# Tuning a nanobody against a CARDB domain-containing protein

The target is a CARDB domain-containing protein from Paenibacillus.

Target sequence: MSIFRLDAVEYGRIDARYIQSVDLTITNTGGEAFDVLIHGYYPHGVYYVGLVHAAAGATVTVPDITNQNLTFSLLLVTNINYTYSTQITVHAKNQGQLVAVFSNSDFYAIE

Starting nanobody, numbered sequentially along the chain: QVQLQESGGGLVQAGGSLRLSCAASGYTYSINFMGWYRQAPGKEREFVAAIDRGSTTMYADSVKGRFTISRDNAKNTVYLQMNSLKPEDTAVYYCAAFRVTREGIDEYWGQGTQVTVSS

Predicted structure:
Amino acid sequence: MSIFRLDAVEYGRIDARYIQSVDLTITNTGGEAFDVLIHGYYPHGVYYVGLVHAAAGATVTVPDITNQNLTFSLLLVTNINYTYSTQITVHAKNQGQLVAVFSNSDFYAIE
Amino acid sequence: QVQLQESGGGLVQAGGSLRLSCAASGYTYSINFMGWYRQAPGKEREFVAAIDRGSTTMYADSVKGRFTISRDNAKNTVYLQMNSLKPEDTAVYYCAAFRVTREGIDEYWGQGTQVTVSS
Repeated sequence: MSIFRLDAVEYGRIDARYIQSVDLTITNTGGEAFDVLIHGYYPHGVYYVGLVHAAAGATVTVPDITNQNLTFSLLLVTNINYTYSTQITVHAKNQGQLVAVFSNSDFYAIE
Repeated sequence: QVQLQESGGGLVQAGGSLRLSCAASGYTYSINFMGWYRQAPGKEREFVAAIDRGSTTMYADSVKGRFTISRDNAKNTVYLQMNSLKPEDTAVYYCAAFRVTREGIDEYWGQGTQVTVSS
């Protein structure tokens, strides 16, 4: 399984104070379908759980994961042993306005 | 430190069933995922199944519909029920646990249990 992690903290490079919600988009750029388990973490526990399926070449969007301007982590876990076919885009929103876009380079990844 | 102990491996005929167990001990609070990997001789280790703290499950496509992962939170134990076993399922099965920390992800591995499926 492969793992991707994005962290947002107050006053951090990814500043949680300006992130009320996120739209998560996953594009499978490979020939093998995969599943993604999605966790949202506050420091004290899990606040979101999702499971999506990405067919080969498909794009899947999970809208409005609410982060409430609090310190959080997103954890994405796949059922494949590699990272190169998993393209991630995160649209961070505050009060309905787009405030940032994050991509794979903003995630810590482990195969 | 977390210690993982697998059990329940053995020899079984094709079409048969086995149940693997993985008992976790030591500093086990905040483990986010537990699961199973397998490695056949001359092959890379591959993912089999995982379960999170909320009992959400994930499976490799090769085992979907045949294997079921489950947990007993009171015992800190994860099970893998393996049905309709095939010779291709022959491998050493490893239990793994993952803890998400502020600095990264801690990985813990068992010693492995042999599963052999005869034709």

All structures and changes in binding described here come from computation rather than experiment.

## 1. What does G104Q do in CDR3?

Predicted affinity falls, so the starting design remains the current lead. The binder's Gly104 makes a backbone hydrogen bond to target Arg5, whereas glutamine loses that bond and only grazes target Tyr108. The added side chain seems a poor trade for the backbone contact.

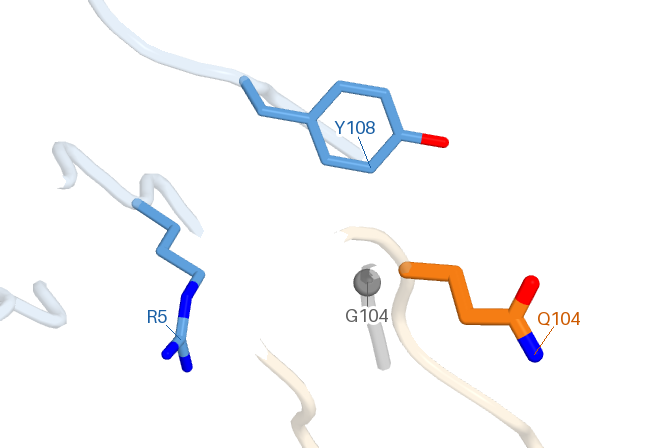
G104Q beside target Arg5 and Tyr108, with the old side chain in gray, the new one in orange and target residues in blue. Only one of the repeated predictions is pictured each time, with dashes for its possible hydrogen bonds; the text goes by what most predictions agree on, which may be fewer bonds.

## 2. How does R102H fare in the same loop?

Predicted affinity is about unchanged, and the swap is not kept. The binder's Arg102 lies at the fringe of target Arg5 and Asp7. His102 makes a backbone hydrogen bond to Arg5, showing that an extra bond in a model need not bring a gain.

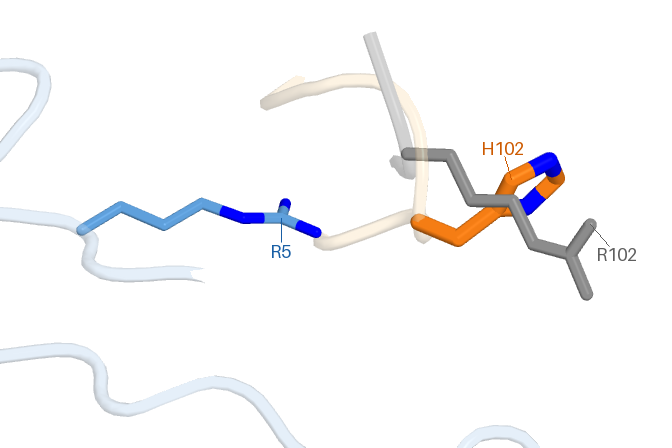
R102H next to target Arg5.

## 3. What happens when E107Q removes a charge from CDR3?

Predicted affinity falls sharply, and the current lead stays. The binder's Glu107 only brushes target Ile110, yet the glutamine mutant cannot be placed reliably on the target. That faint contact does not explain so large a loss.

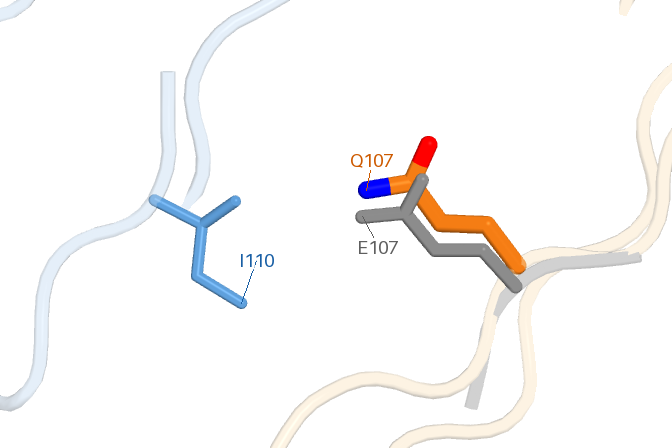
E107Q near target Ile110, with the mutant laid onto the earlier design's pose.

## 4. How does D52N, from acid to amide, affect CDR2?

The swap lowers predicted affinity and is dropped. The binder's Asp52 rests against target His39 and hydrogen-bonds to it, while Asn52 contacts target Met1 instead. In CDR1, Asn32 also loses its hold on target Tyr41, and Phe33 parts from His39. The carboxylate, a good hydrogen-bond acceptor, probably helps align both loops on the target.

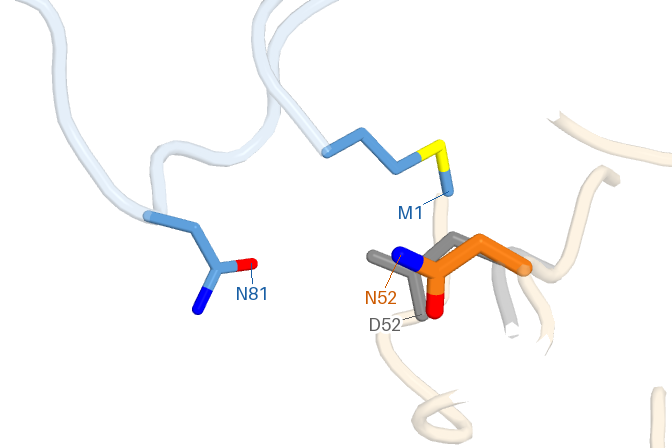
D52N with target Met1 and Asn81, the old binder laid onto the new pose.

## 5. What follows from F33V in CDR1?

A large fall in predicted affinity follows, so Phe33 stays. Its ring covers Leu37, His39, Leu75 and Val77, a mostly hydrophobic patch on the target's strands. With valine, no dependable binding arrangement emerges. Valine is hydrophobic too, but probably too short to span the patch.

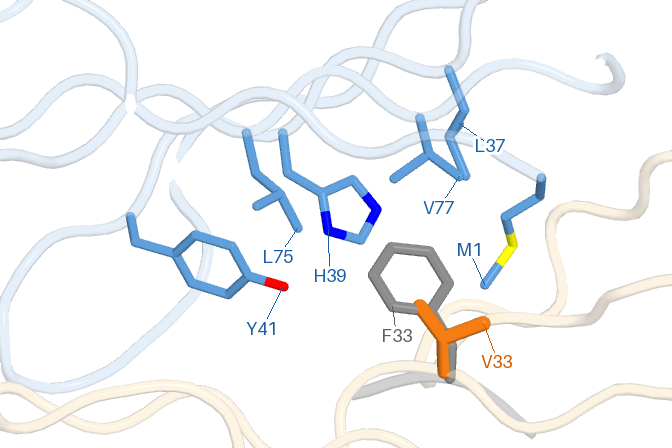
F33V laid onto the earlier design's pose, among target residues including Leu37, His39, Leu75 and Val77.

## 6. What does N32F do one position away?

Predicted affinity rises, and this mutant becomes the current lead. The binder's Asn32 touches target Tyr41 and hydrogen-bonds to it, whereas Phe32 leans on target Leu75. Covering nonpolar surface plausibly repays the lost bond, since polar groups can find partners in water anyway.

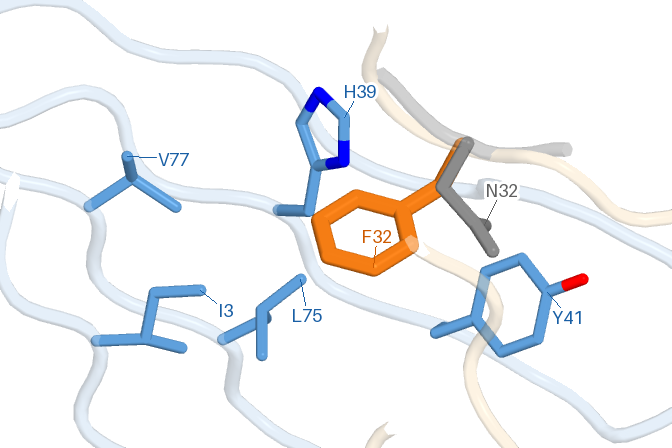
N32F amid target Ile3, His39, Tyr41, Leu75 and Val77.

## 7. How does M58L + R102P, in CDR2 and CDR3, turn out?

The pair raises predicted affinity, and both swaps join the current lead. The binder's Met58 stretches over target residues Asp35 to Leu37 and Val77 to Asn79, while Leu58 keeps only the latter stretch. Binder Pro102 skims target Arg5, as arginine did, and binder Phe32 gains contact with target Tyr41. Leucine may fit more compactly and proline may stiffen CDR3, but neither swap is tested alone.

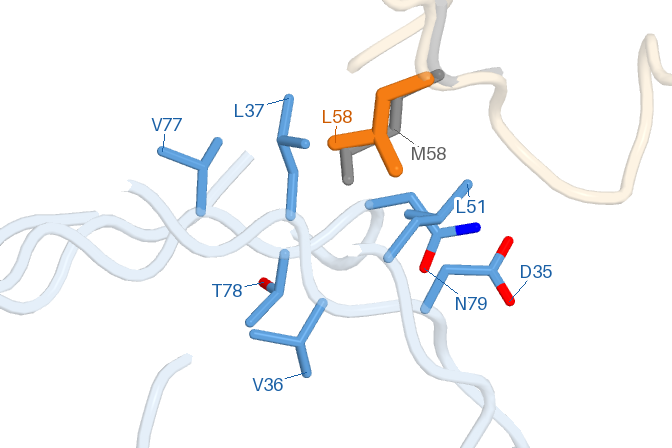
M58L with target residues including Asp35, Leu37, Val77, Thr78 and Asn79.

## 8. What comes of I105L, which moves a side-chain branch in CDR3?

Predicted affinity holds roughly level, and the current lead keeps Ile105. Isoleucine lies against target Ile3, Tyr108 and Ile110. Leucine retains only Ile3, while binder Phe32 picks up target Val46, so losses and gains may cancel.

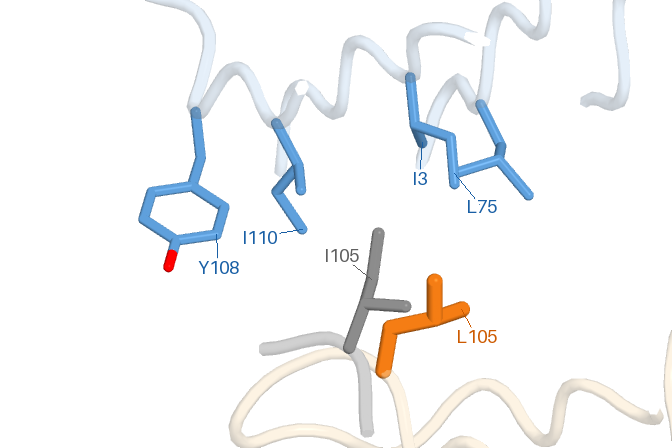
I105L beside target Ile3, Leu75, Tyr108 and Ile110.

## 9. What is the effect of F98I near the start of CDR3?

Predicted affinity rises, and Ile98 is carried forward. The binder's Phe98 touches target Met1 and Ile3, while isoleucine keeps just Met1. Elsewhere, binder Phe32 now reaches target Val46. The smaller side chain may let the binder settle more comfortably, though the same Val46 contact brought no net gain in mutant 8.

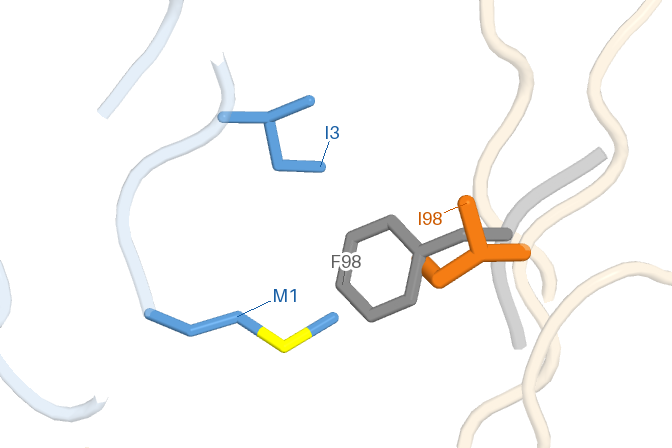
F98I next to target Met1 and Ile3.

## 10. What if I98E puts an acid at that position?

The mutant's predicted affinity falls, so Ile98 stays. Glutamate still meets target Met1, but a charge beside that nonpolar side chain probably costs favorable contact with water. Binder Asp61 also comes close to the like-charged target Glu32. A contact gained between binder Phe33 and target Leu75 appears not to compensate.

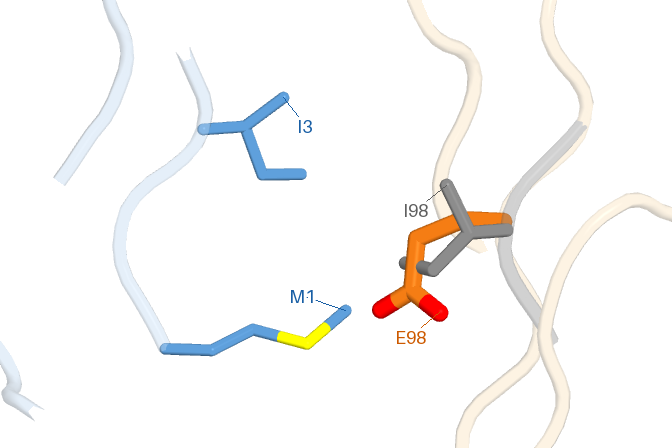
I98E beside target Met1 and Ile3.

## 11. How does F32Q + L58T fare across CDR1 and CDR2?

Predicted affinity falls, and neither swap is kept. The binder's Phe32 contacts target His39, Tyr41, Val46 and Leu75; Gln32 hydrogen-bonds to His39 and touches Tyr41 but leaves the aliphatic residues. Binder position 58 moves from target Val77, Thr78 and Asn79 to Leu37, Val49 and Leu51.

The whole binder shifts, and its framework Phe47 loses target Met1 and Asn79. The hydrophobic side chains probably help fix the pose, although the effects of the two swaps cannot be separated.

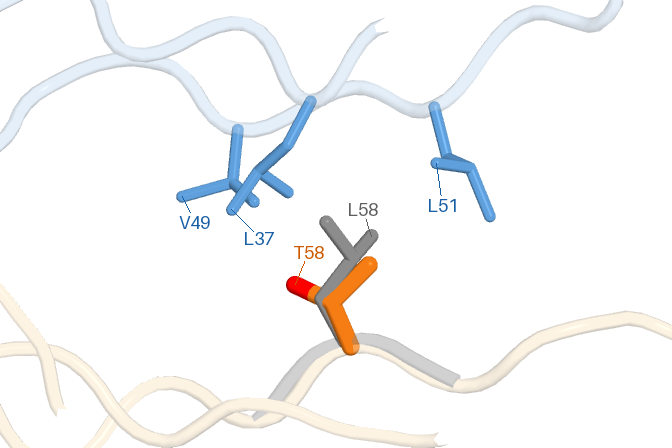
L58T with target Leu37, Val49 and Leu51, the old binder laid onto the new pose.

## 12. What does Y59S + G104F do across CDR2 and CDR3?

Predicted affinity drops steeply, leaving the current lead in place. The binder adopts a different pose, in which the backbone hydrogen bond from its Tyr59 to target Asn79 gives way to a glancing contact between Ser59 and target Leu51. Binder Phe104 retains the backbone bond to target Arg5, so that bond does not strictly require glycine. Either swap, or both, could drive the rearrangement.

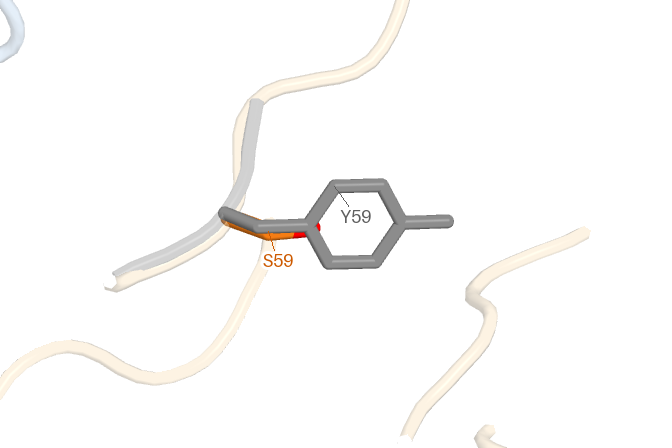
Y59S with the old binder laid onto the new pose and no target residue near enough to draw.

## 13. What happens with L58E on its own?

Predicted affinity falls a long way, and Leu58 is retained. Leucine sits against target Val77, Thr78 and Asn79, but glutamate ends up by target Leu37 and Leu51 as the binder shifts. In the binder's framework, Tyr37 loses its hydrogen bond to the target Met1 backbone, Phe47 loses its contacts, and Glu44 approaches target Glu32.

Mutant 11 shows similar changes, suggesting that position 58 needs a nonpolar side chain to hold its place. An acid may be especially unwelcome with target Asp35 near the original site.

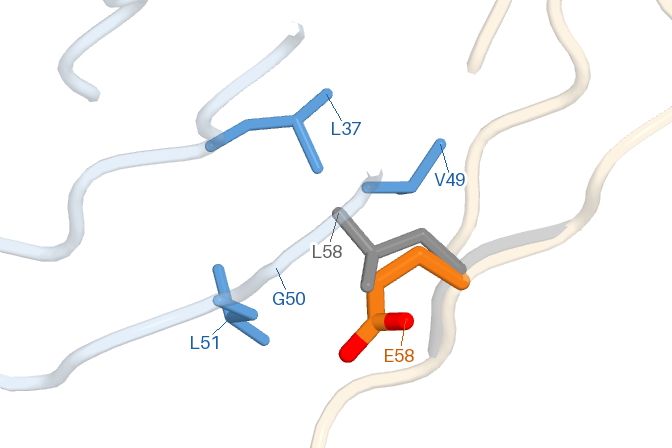
L58E with target Leu37, Val49, Gly50 and Leu51, the old binder laid onto the new pose.

## 14. Where does F32L + I105L take the design?

Predicted affinity goes down, and the pair is set aside. Binder Leu32 keeps target His39 but gives up Tyr41, Val46 and Leu75, while binder Leu105 preserves the contacts with target Ile3 and Ile110. Since I105L was about neutral in an earlier lead, the lost ring at position 32 is the likelier cause, though this mutant does not isolate it.

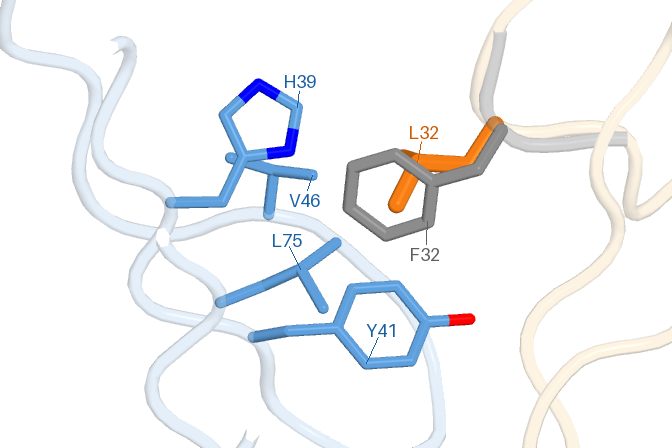
F32L among target His39, Tyr41, Val46 and Leu75.

## 15. How does CDR3 respond to the ring introduced by I105Y?

Predicted affinity falls, so the swap is not adopted. Like isoleucine, binder Tyr105 touches target Ile3 and Ile110, and it adds Tyr108. Binder Phe33 and Val100 gain target Leu75 and Arg5 respectively, but binder Phe32 loses target Val46. The bulkier residue may disturb the fit elsewhere, a reminder that broader contact need not mean tighter predicted binding.

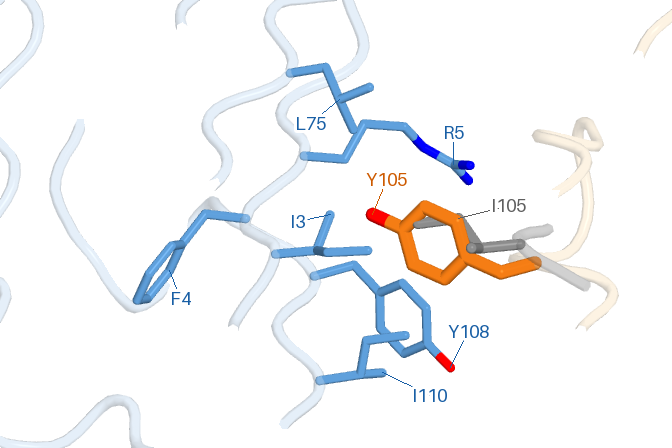
I105Y with target residues including Ile3, Arg5, Tyr108 and Ile110.

## 16. What does I105T do at the same site?

This swap lowers predicted affinity, and Ile105 remains. Threonine keeps target Ile110 but loses target Ile3. It branches like isoleucine, yet is shorter and carries a hydroxyl, which probably makes it a poorer bridge between these hydrophobic residues.

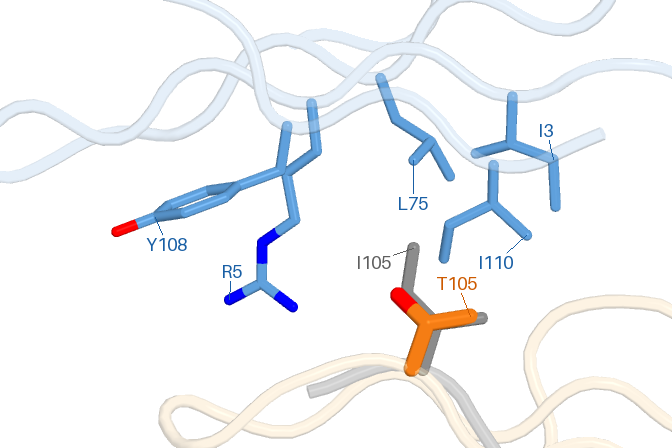
I105T beside target Ile3, Arg5, Leu75, Tyr108 and Ile110.

## 17. What if F32N + I98F restores two starting residues?

Predicted affinity falls sharply, and the current lead stands. In the lead, Phe32 covers target His39, Tyr41, Val46 and Leu75, and Ile98 meets target Met1. The mutant has no trustworthy pose in which to compare contacts. Both swaps undo earlier gains, but this pairing cannot show how much each costs.

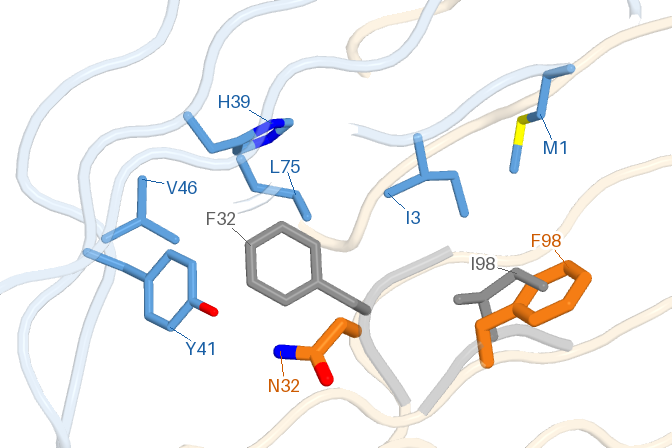
F32N + I98F laid onto the earlier design's pose, with target Met1, Ile3, His39, Tyr41, Val46 and Leu75.

## 18. What does F32N do alone?

The fall in predicted affinity is again large, so Phe32 stays. Without its ring against the target patch around Tyr41 and Leu75, the binder cannot be positioned with confidence, even with Ile98 present. The starting design did have a pose with Asn32, so the other adopted swaps may have made the binder more dependent on the ring.

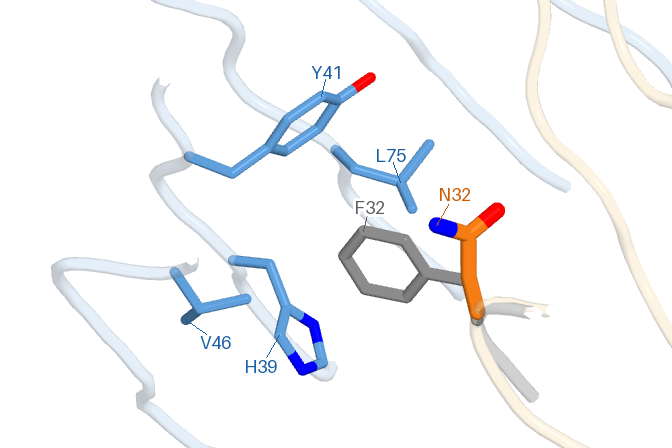
F32N laid onto the earlier design's pose, near target His39, Tyr41, Val46 and Leu75.

## 19. What happens when F32Y adds a hydroxyl to the ring?

Predicted affinity falls steeply, and the swap is dropped. Binder Tyr32 keeps target Tyr41 but loses His39, Val46 and Leu75. Binder Phe33 gains target Leu75 and binder Leu58 gains target Asp35, without rescuing the result. The site may lack room or a polar partner for the hydroxyl, forcing the ring out of position.

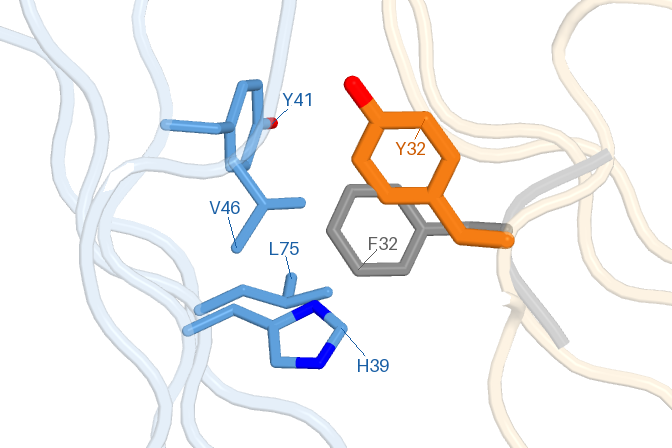
F32Y among target His39, Tyr41, Val46 and Leu75.

## The resulting design

The best design overall is mutant 9, which carries N32F + M58L + F98I + R102P. Its predicted affinity is far above that of the starting nanobody, and its interface is modelled with confidence.

Final sequence: QVQLQESGGGLVQAGGSLRLSCAASGYTYSIFFMGWYRQAPGKEREFVAAIDRGSTTLYADSVKGRFTISRDNAKNTVYLQMNSLKPEDTAVYYCAAIRVTPEGIDEYWGQGTQVTVSS

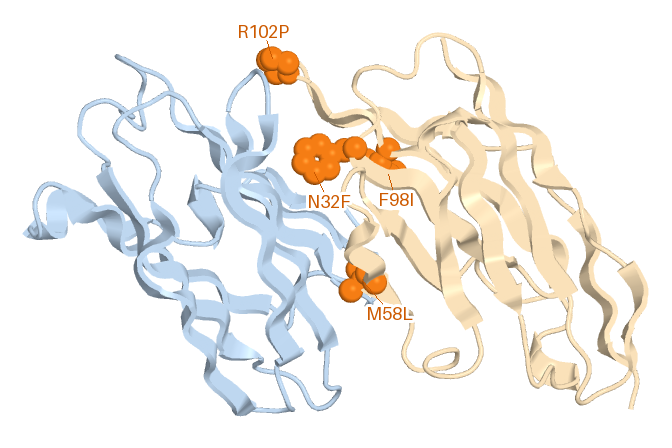
The whole final complex, with the target in pale blue, the binder in pale orange and side chains that differ from the start as orange spheres.

## What this target wants from a binder

The predictions favor phenylalanines at binder positions 32 and 33, together covering Leu37, His39, Tyr41, Val46, Leu75 and Val77 on the target's strands. Around them, medium-sized aliphatic side chains do best: Leu58 against target Val77 to Asn79, Ile98 against target Met1, and Ile105 against target Ile3 and Ile110. Leucine is about as good at 105 when tried alone, and the gain with Leu58 is seen only alongside Pro102.

The favored polar contacts include binder Asp52 with target His39, and backbone hydrogen bonds from binder Thr101, Pro102 and Gly104 to target Arg5 and from binder Tyr59 to target Asn79. The modelled framework also takes part, although it is never varied: Tyr37 and Phe47 meet target Met1, and Lys64 forms a salt bridge with target Asp35.

The predictions argue against shrinking either CDR1 ring, adding a hydroxyl at 32, placing glutamate at 58 or 98, putting glutamine at 104, or using tyrosine or threonine at 105. They also favor keeping the binder's Asp52 and Glu107 as acids, even though the contacts give no clear reason for Glu107.